User: I have a minibinder of 82 residues aimed at a mobilization protein from Roseobacteraceae.

Target: MEKRTEDVKFKVTASEKEIIERKAEKARYNTRAAYLRDSALLGAPVHLTDIALSIGQLSLLCNELLCEADESDPCNRPLSGSEAKKAVKKIMLTCDAVRHELQEITSCARI

Starting design: SSSREERIAEQLKQVFEQLLETLKNFGESIPRSILVTFFEVLEELLEVIKEQFDEEEEKTRELIEKIEQVIELLERLIEESQ

Computed backbone of the complex, before any changes:
């Protein structure tokens, strides 16, 4: 990999700086520069990571619906019928596949 | 309805609120095939929620509304990706 020897400079407002810092932190970047560089060079894929994480959360909540808690608990109402459980399992697996495809796109776009 | 059902409905609503915002801003970057797959699975999820959750419950109604908003956005993104 080439060494990074060049600077790119631009100005932002105070609120724009705060938003960039929050987004860099949420995407688990160590620096603003790394976040901005990936976003500019890769384009969409940085933001696809956020969408993939949300879809992953959806898959986990679908799994929670499938996991029968203590059925003797009067506050715990499980899914009614094998067809509903089958549908939720398909939804969970499909969401996980979509999450994976989005993550593969972000990995491939890093040049 | 149950407290577990209400908790899951609230958590799902928060996920769909986050999806709605991120898809509005960046959804055009998602390949069409992924948008179509996700659209189809969300329509199926919506049917499950309408059948299995108590639609009289406020949190369930709010969840349904958010899922419908995401589905509508996905339809527009799919149409625009042609």
């Amino acid at each position: 990999m080439e060494k990074r020897t060049e600077d790119v400079k631009f100005k932002v407002t105070a609120s724009e700086k705060e938003i960039i810092e929050r987004k860099a932190e949420k995407a688990r970047y160590n620096t603003r520069a790394a976040y901005l560089r990936d976003s500019a060079l890769l384009g969409a894929p940085v933001h696809l990571t956020d969408i993939a994480l949300s879809i992953g959360q959806l898959s986990l909540l679908c799994n929670e619906l499938l996991c029968e808690a203590d059925e003797s608990d009067p506050c715990n109402r499980p899914l009614s019928g094998s067809e509903a459980k089958k549908a939720v399992k398909k939804i969970m697996l499909t969401c996980d596949a979509v999450r994976h495809e989005l993550q593969e796109i972000t990995s491939c776009a890093r040049i | 309805s149950s407290s577990r059902e209400e908790r899951i409905a609230e958590q799902l609503k928060q996920v769909f609120e986050q999806l709605l915002e991120t898809l509005k801003n960046f959804g055009e970057s998602i390949p069409r095939s992924i948008l179509v797959t996700f659209f189809e699975v969300l329509e199926e999820l919506l049917e499950v929620i309408k059948e299995q959750f108590d639609e009289e419950e406020e949190k369930t109604r709010e969840l349904i509304e958010k899922i419908e908003q995401v589905i509508e956005l996905l339809e527009r993104l799919i149409e625009e990706s042609q």

How does it sit on the target?

Expert: The structures and binding changes here all come from computational prediction, not measurement. Two binder helices lie against a mostly helical site. On helix 1, binder I8, Q11, L12 and F16 cover a nonpolar strip formed by target L58, L61 and L65. On helix 2, binder I34, T37, V41 and L45 follow target L102, V98, T94 and I91. Salt bridges join binder E5, R7 and E44 to target R77, E64 and K90, respectively.

User: Binder R4 hydrogen-bonds to the backbone of target E64 and C67 and rests on N76, while binder S29 grazes target L48. Does R4S/S29G strengthen or weaken the complex?

Expert: It is predicted to weaken it greatly. No reliable bound arrangement emerges, so there are no new contacts to read. Serine may offer too little surface, or flexible glycine may loosen the end of helix 1. The starting sequence remains the working design.

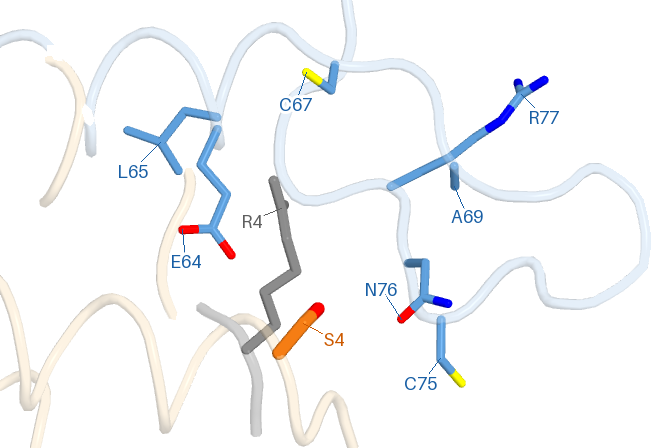
R4S is shown near target E64, C67 and N76, with the old side chain gray, the new one orange and target residues blue. In every panel, a dashed line is a polar contact in that particular model; the text counts only contacts that most of the models share.

User: Binder K24 has no lasting target contact, and F38, on helix 2, lies against target I55 and L58. True or false: K24E/F38L strengthens binding.

Expert: True, predicted binding improves. E24 also stays free of the target, and L38 keeps target I55 but leaves L58. Nearby contacts shift, with binder V15 reaching target Q57, and binder T22 and S29 engaging target H47. The smaller leucine may let the helices settle better, though the trial cannot separate the replacements. Both enter the working design.

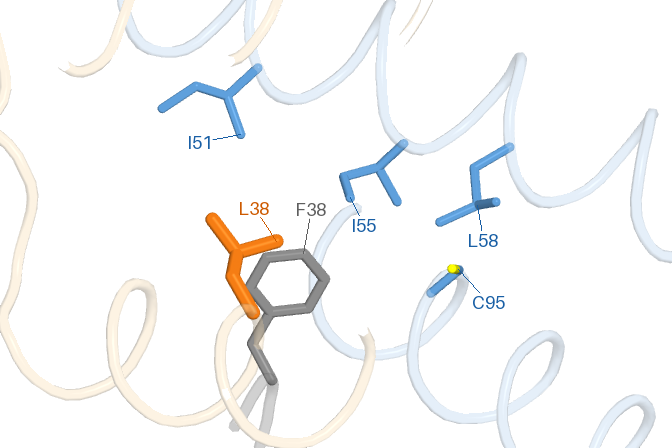
F38L is shown with target I51, I55, L58 and C95.

User: Binder Q18 only brushes target S54 and Q57, as binder S33 does target E101. How does Q18K/S33E look for binding?

Expert: Unremarkable, with predicted binding about unchanged. K18 skims target D50 and S54, and E33 sits near the like charge of target E101. Both positions are probably peripheral enough for water to soften their charges. Neither replacement is kept.

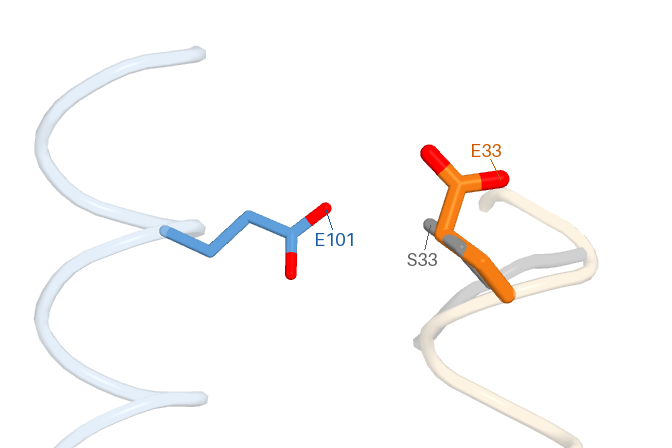
S33E is shown beside target E101.

User: Binder K13 makes no steady contact, while S29 now leans on target H47 and hydrogen-bonds to it through its own backbone. With K13R/S29G, would the binder hold on more firmly?

Expert: No, less firmly in the prediction, so the pair is dropped. R13 finds no partner, and G29 only grazes target H47 and L48, without the hydrogen bond. Helix 2 also loses some packing. S29G has now appeared in two weaker variants, which suggests glycine unsettles this helix end, although it is not tested alone.

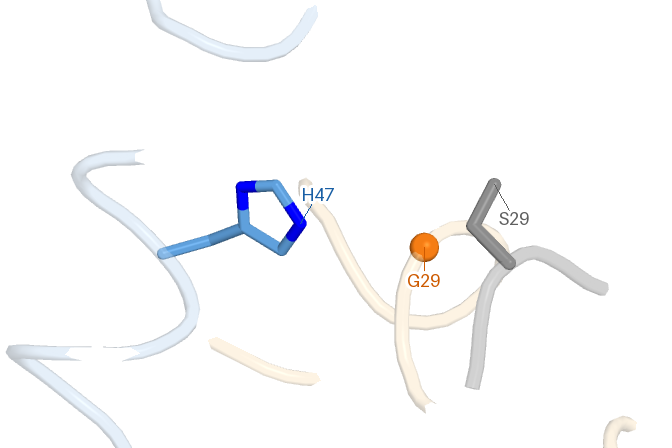
S29G is shown beside target H47.

User: Binder E5 pairs with target R77, and I34 nestles against target V98, E101 and L102. Does E5D/I34S strengthen or weaken the complex?

Expert: It weakens the modelled complex sharply. D5 preserves the salt bridge, while S34 hydrogen-bonds to target E101 but gives up the isoleucine's packing. The likelier cause is that a small polar side chain cannot cover this nonpolar patch. The working design stands.

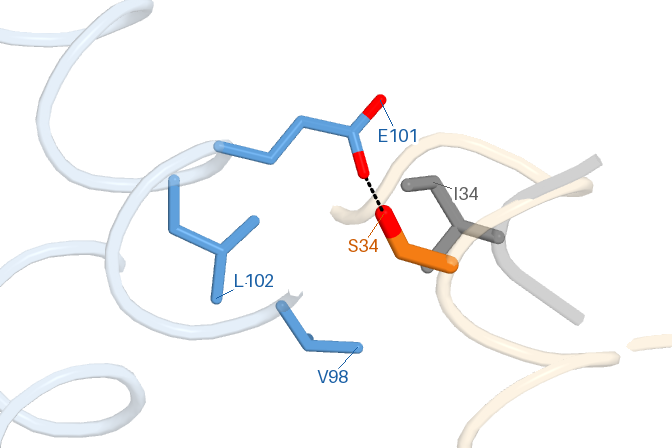
I34S is shown with target V98, E101 and L102.

User: Binder S3 lightly touches target D73 and C75, and R4 still bonds to the target backbone at E64 and C67. True or false: S3H/R4Y strengthens binding.

Expert: False; computed binding is essentially unchanged. H3 has no stable contact, and Y4 retains the backbone bond to target E64. Arginine itself therefore seems dispensable at position 4. Neither replacement is carried forward.

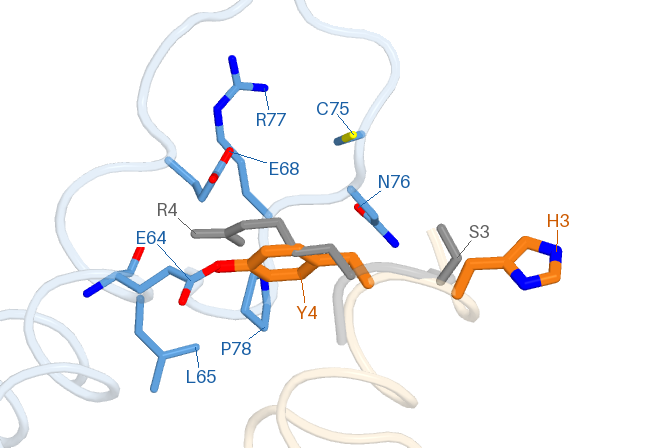
S3H and R4Y are shown near target E64, E68, C75 and N76.

User: Binder R7 forms a salt bridge with target E64, and I30, in the loop after helix 1, touches target I51. How does R7L/I30Y look for binding?

Expert: Poor; predicted binding deteriorates. L7 loses hold of the target. Y30 hydrogen-bonds to target H47 and spreads over H47, L48 and I51, but binder T22 and S29 lose their H47 contacts. Either the missing salt bridge or rearrangement around the bulky ring could be responsible, and both replacements are left behind.

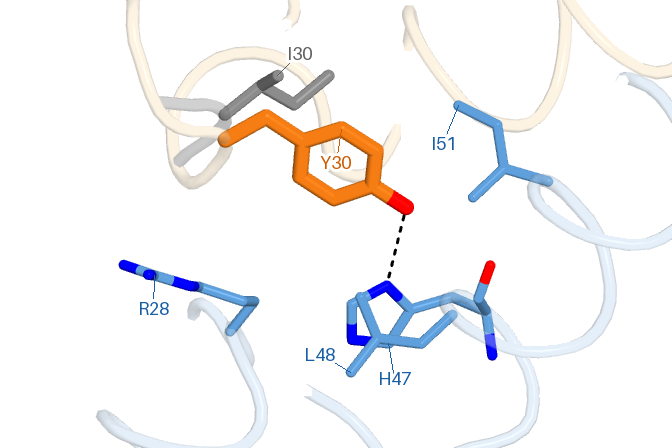
I30Y is shown with target R28, H47, L48 and I51.

User: Binder N25 has no regular partner. Q52, at the end of helix 2, fits against target L79, S80 and A84 and bonds to the S80 backbone. Would N25W/Q52S give a firmer hold?

Expert: No, a looser one is expected. W25 gains no steady contact, and S52 scarcely reaches target L79 and A84. Serine is probably too short to supply glutamine's packing and hydrogen bond. The working design is unchanged.

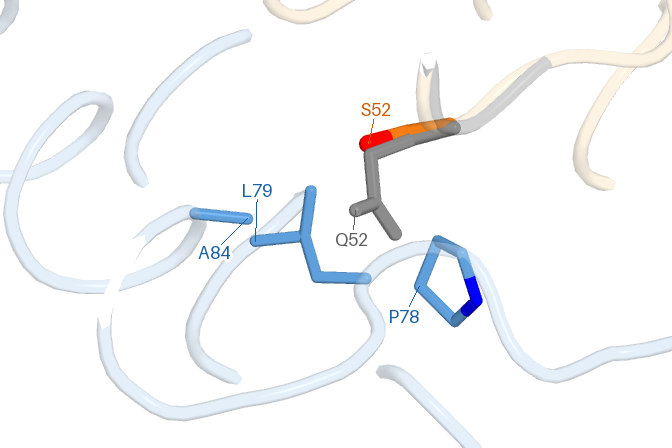
Q52S is shown with target P78, L79 and A84, with the old binder laid onto the new pose.

User: Binder R7 pairs with target E64, and L45 rests on target I91. Does R7K/L45M strengthen or weaken the complex?

Expert: It weakens it considerably in the prediction and is not kept. M45 still meets target I91, but K7 forms no salt bridge, and binder I34 and E44 lose some packing. Both replacements of R7 accompany weaker designs, so arginine's reach and broad charged tip may matter beyond charge alone. Methionine could also contribute.

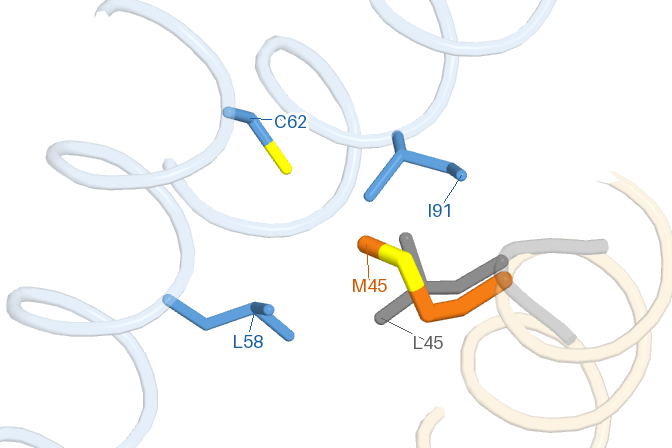
L45M is shown with target L58, C62 and I91.

User: Binder L19 sits on target I51, and I34 on target V98, E101 and L102. True or false: L19Y/I34Y strengthens binding.

Expert: False; predicted binding gets far weaker, and the pair is discarded. The binder cannot be placed with confidence, so contacts offer no explanation. Plausibly, one or both tyrosines are too bulky for the space between the helices.

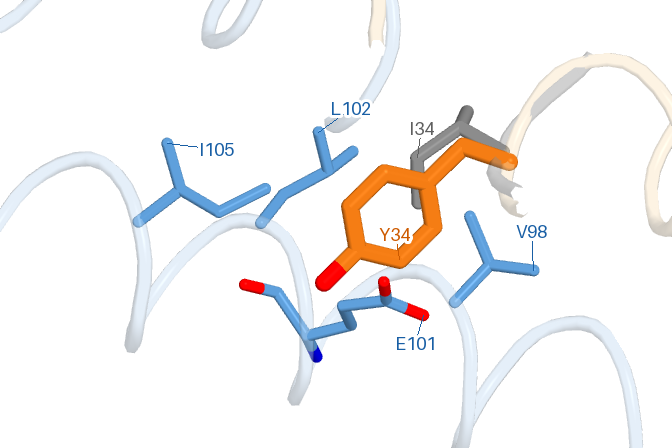
I34Y is shown by target V98, E101, L102 and I105, with the variant laid onto the earlier design's pose.

User: Binder I8 contacts target L65, and V48 contacts target V88. How does I8F/V48G look for binding?

Expert: Very poor; computed binding deteriorates steeply, and the binder's position is uncertain. Phenylalanine might crowd the target helix, while glycine removes a nonpolar side chain and may destabilize helix 2. The working design keeps I8 and V48.

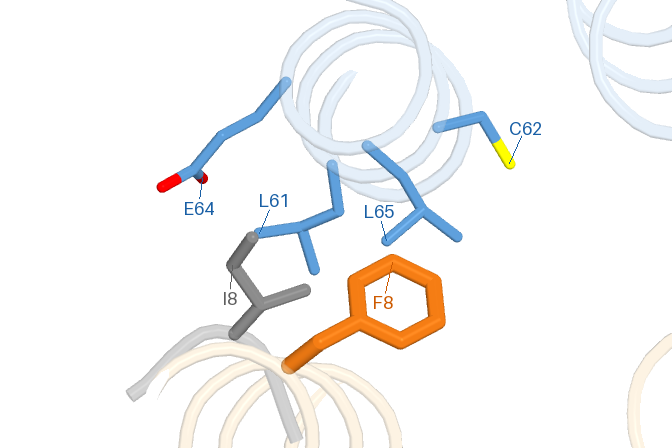
I8F is shown with target L61, C62, E64 and L65.

User: Binder R4 bonds to the backbone of target E64 and C67, and T22 lies against target H47 and I51. With R4V/T22Q, would the binder hold on more firmly?

Expert: Yes, more firmly, according to the prediction. V4 packs against target E68. Q22 lies along target D50 and I51, hydrogen-bonding to the D50 backbone and to S54. Binder R7 adds a salt bridge to target E68 and binder Q18 bonds to target S54, although binder S29 releases target H47.

Glutamine's length probably lets it reach polar partners, and compact valine may help helix 1 reseat, but their shares are unresolved. Both join K24E/F38L in the working design.

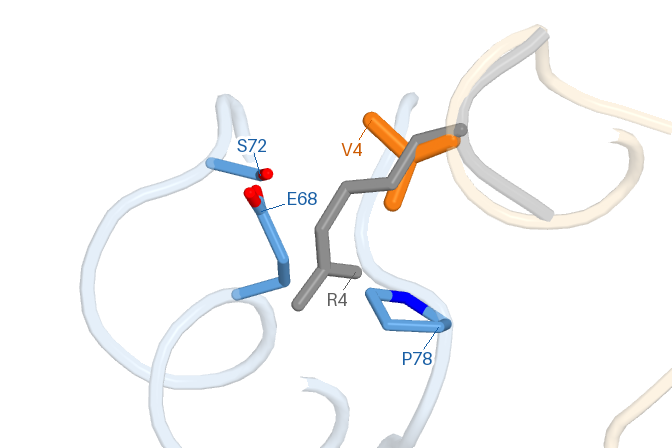
R4V is shown with target E68, S72 and P78, with the old binder laid onto the new pose.

User: Binder Q11 lies on target L61, while E80, on helix 3, has no steady contact. Does Q11R/E80A strengthen or weaken the complex?

Expert: It weakens the predicted complex and is set aside. R11 keeps target L61 and adds a salt bridge to E64, while A80 remains unengaged. Binder Q22 loses its bond to the target D50 backbone. R11 might compete with binder R7 for the same glutamate, so an extra salt bridge need not be a gain.

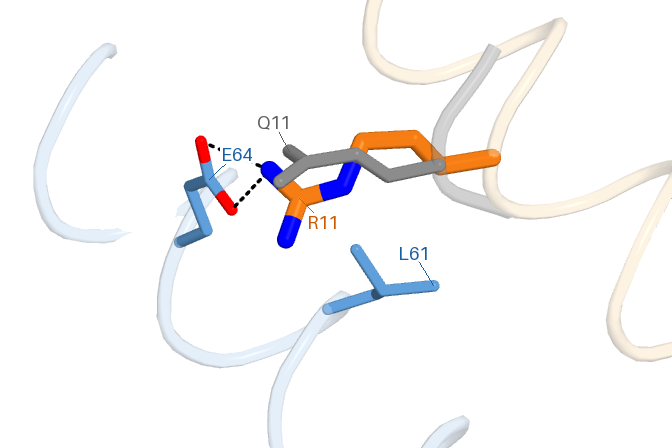
Q11R is shown with target L61 and E64.

User: Binder T37 touches target V98, and Q11 again starts on target L61. True or false: Q11R/T37E strengthens binding.

Expert: False; modelled binding gets weaker. R11 again bridges to target E64. E37 keeps target V98 but approaches the negative E101, and binder L38 loses contact with target V98. Repulsion or the arginine could explain the decline, and neither replacement is retained.

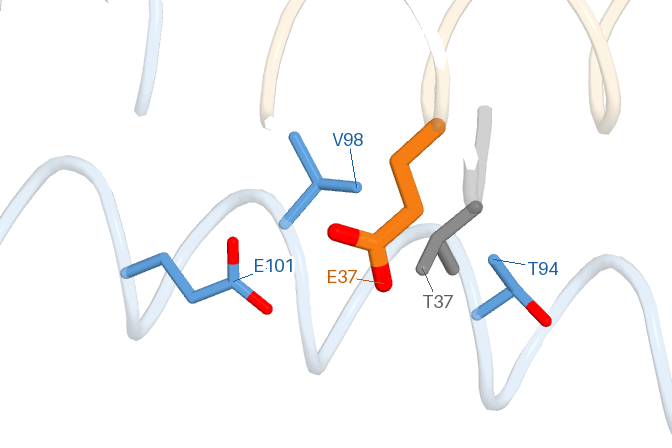
T37E is shown with target T94, V98 and E101.

User: Binder V41 fits against target I91 and T94. With Q11 still on target L61, how does Q11R/V41T look for binding?

Expert: Poor; expected binding falls, so the working design stays. T41, similar in shape to valine, keeps the same partners, and R11 again pairs with target E64. The contacts do not explain the loss, but its recurrence casts suspicion on Q11R.

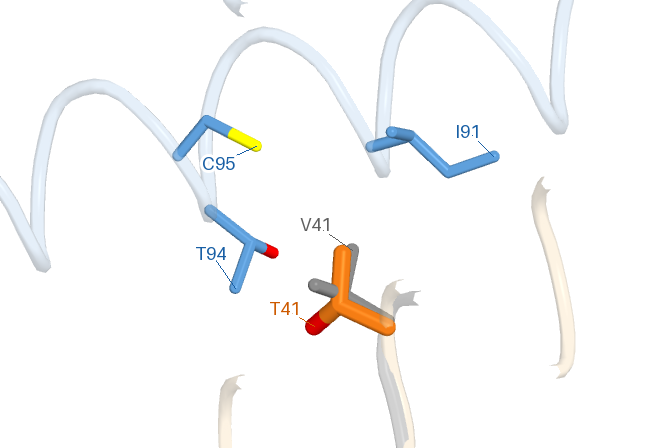
V41T is shown with target I91, T94 and C95.

User: Binder T37 and V41 together cover target I91, T94 and V98. Would T37E/V41T give a firmer hold?

Expert: No, the predicted hold is about as firm as before. T41 keeps its contacts, and E37 meets target T94 and V98 despite the nearby charge of E101. The pair is not adopted, but its neutrality points to Q11R as the likely liability in the previous two trials.

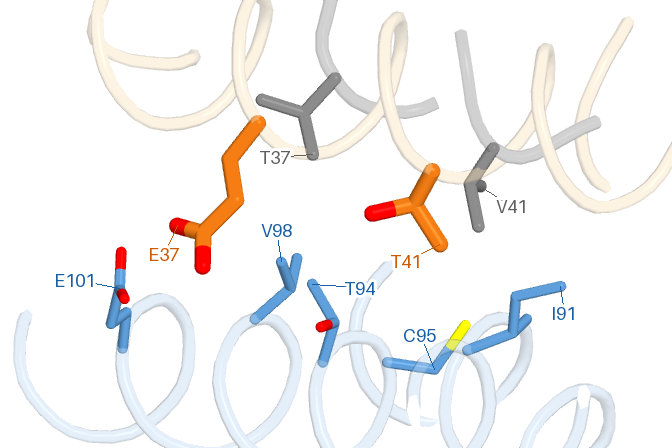
T37E and V41T are shown with target I91, T94, V98 and E101.

User: Binder E62, on helix 3, has no lasting target contact, and Q11 rests on target L61. Does Q11R/E62R strengthen or weaken the complex?

Expert: It is predicted to weaken it and is not kept. R62 finds no partner, and R11 again touches target L61 and bridges to E64. Every variant carrying Q11R fares worse, which suggests that neutral glutamine suits this spot near binder R7 better than another positive charge.

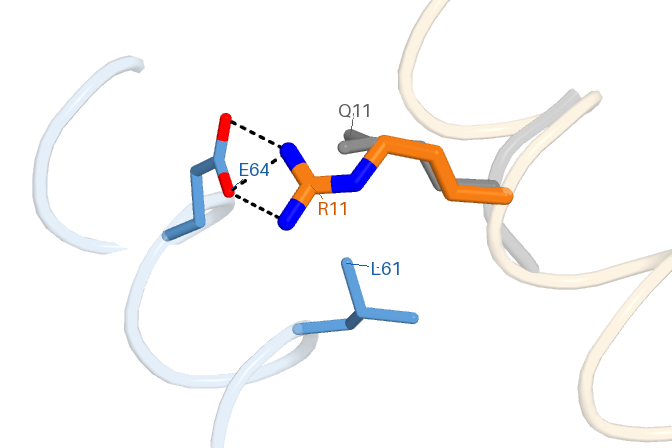
Q11R is shown beside target L61 and E64.

User: Which design comes out best overall?

Expert: The working design carrying R4V/T22Q/K24E/F38L. Its predicted binding is far better than that of the start, and its interface is modelled with confidence.

Final design: SSSVEERIAEQLKQVFEQLLEQLENFGESIPRSILVTLFEVLEELLEVIKEQFDEEEEKTRELIEKIEQVIELLERLIEESQ

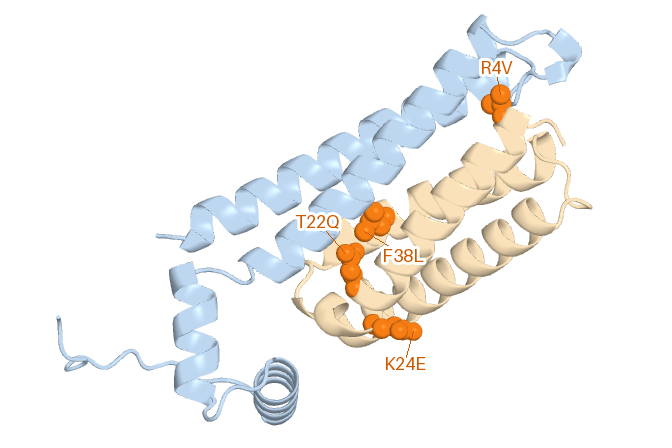
The whole final complex is shown with the target pale blue, the binder pale orange and side chains that differ from the start as orange spheres.

User: What does this target want from a binder?

Expert: The predictions favor two helices with closely fitting, largely nonpolar faces. Binder I8, L12 and F16 cover target L65, L61 and L58, while binder I34, L38, V41 and L45 cover target L102, I55, V98, T94 and I91. A medium aliphatic side chain looks best at position 34, and leucine suits 38.

Around that core, they favor polar side chains with reach: arginine at 7 for target E64 and E68, glutamine at 22 for target D50 and S54, and glutamine at 52 for the target S80 backbone. Binder E44 also keeps its salt bridge to target K90. Position 4 accepts valine, arginine or tyrosine, and T37E/V41T is tolerated.

They disfavor arginine at 11, glycine at 29 or 48, serine at 34 or 52, giving up R7, and aromatic bulk at 8, 19, 30 or 34. Because replacements come in pairs, each preference is an inference, firmest where the pattern repeats, as it does with Q11R.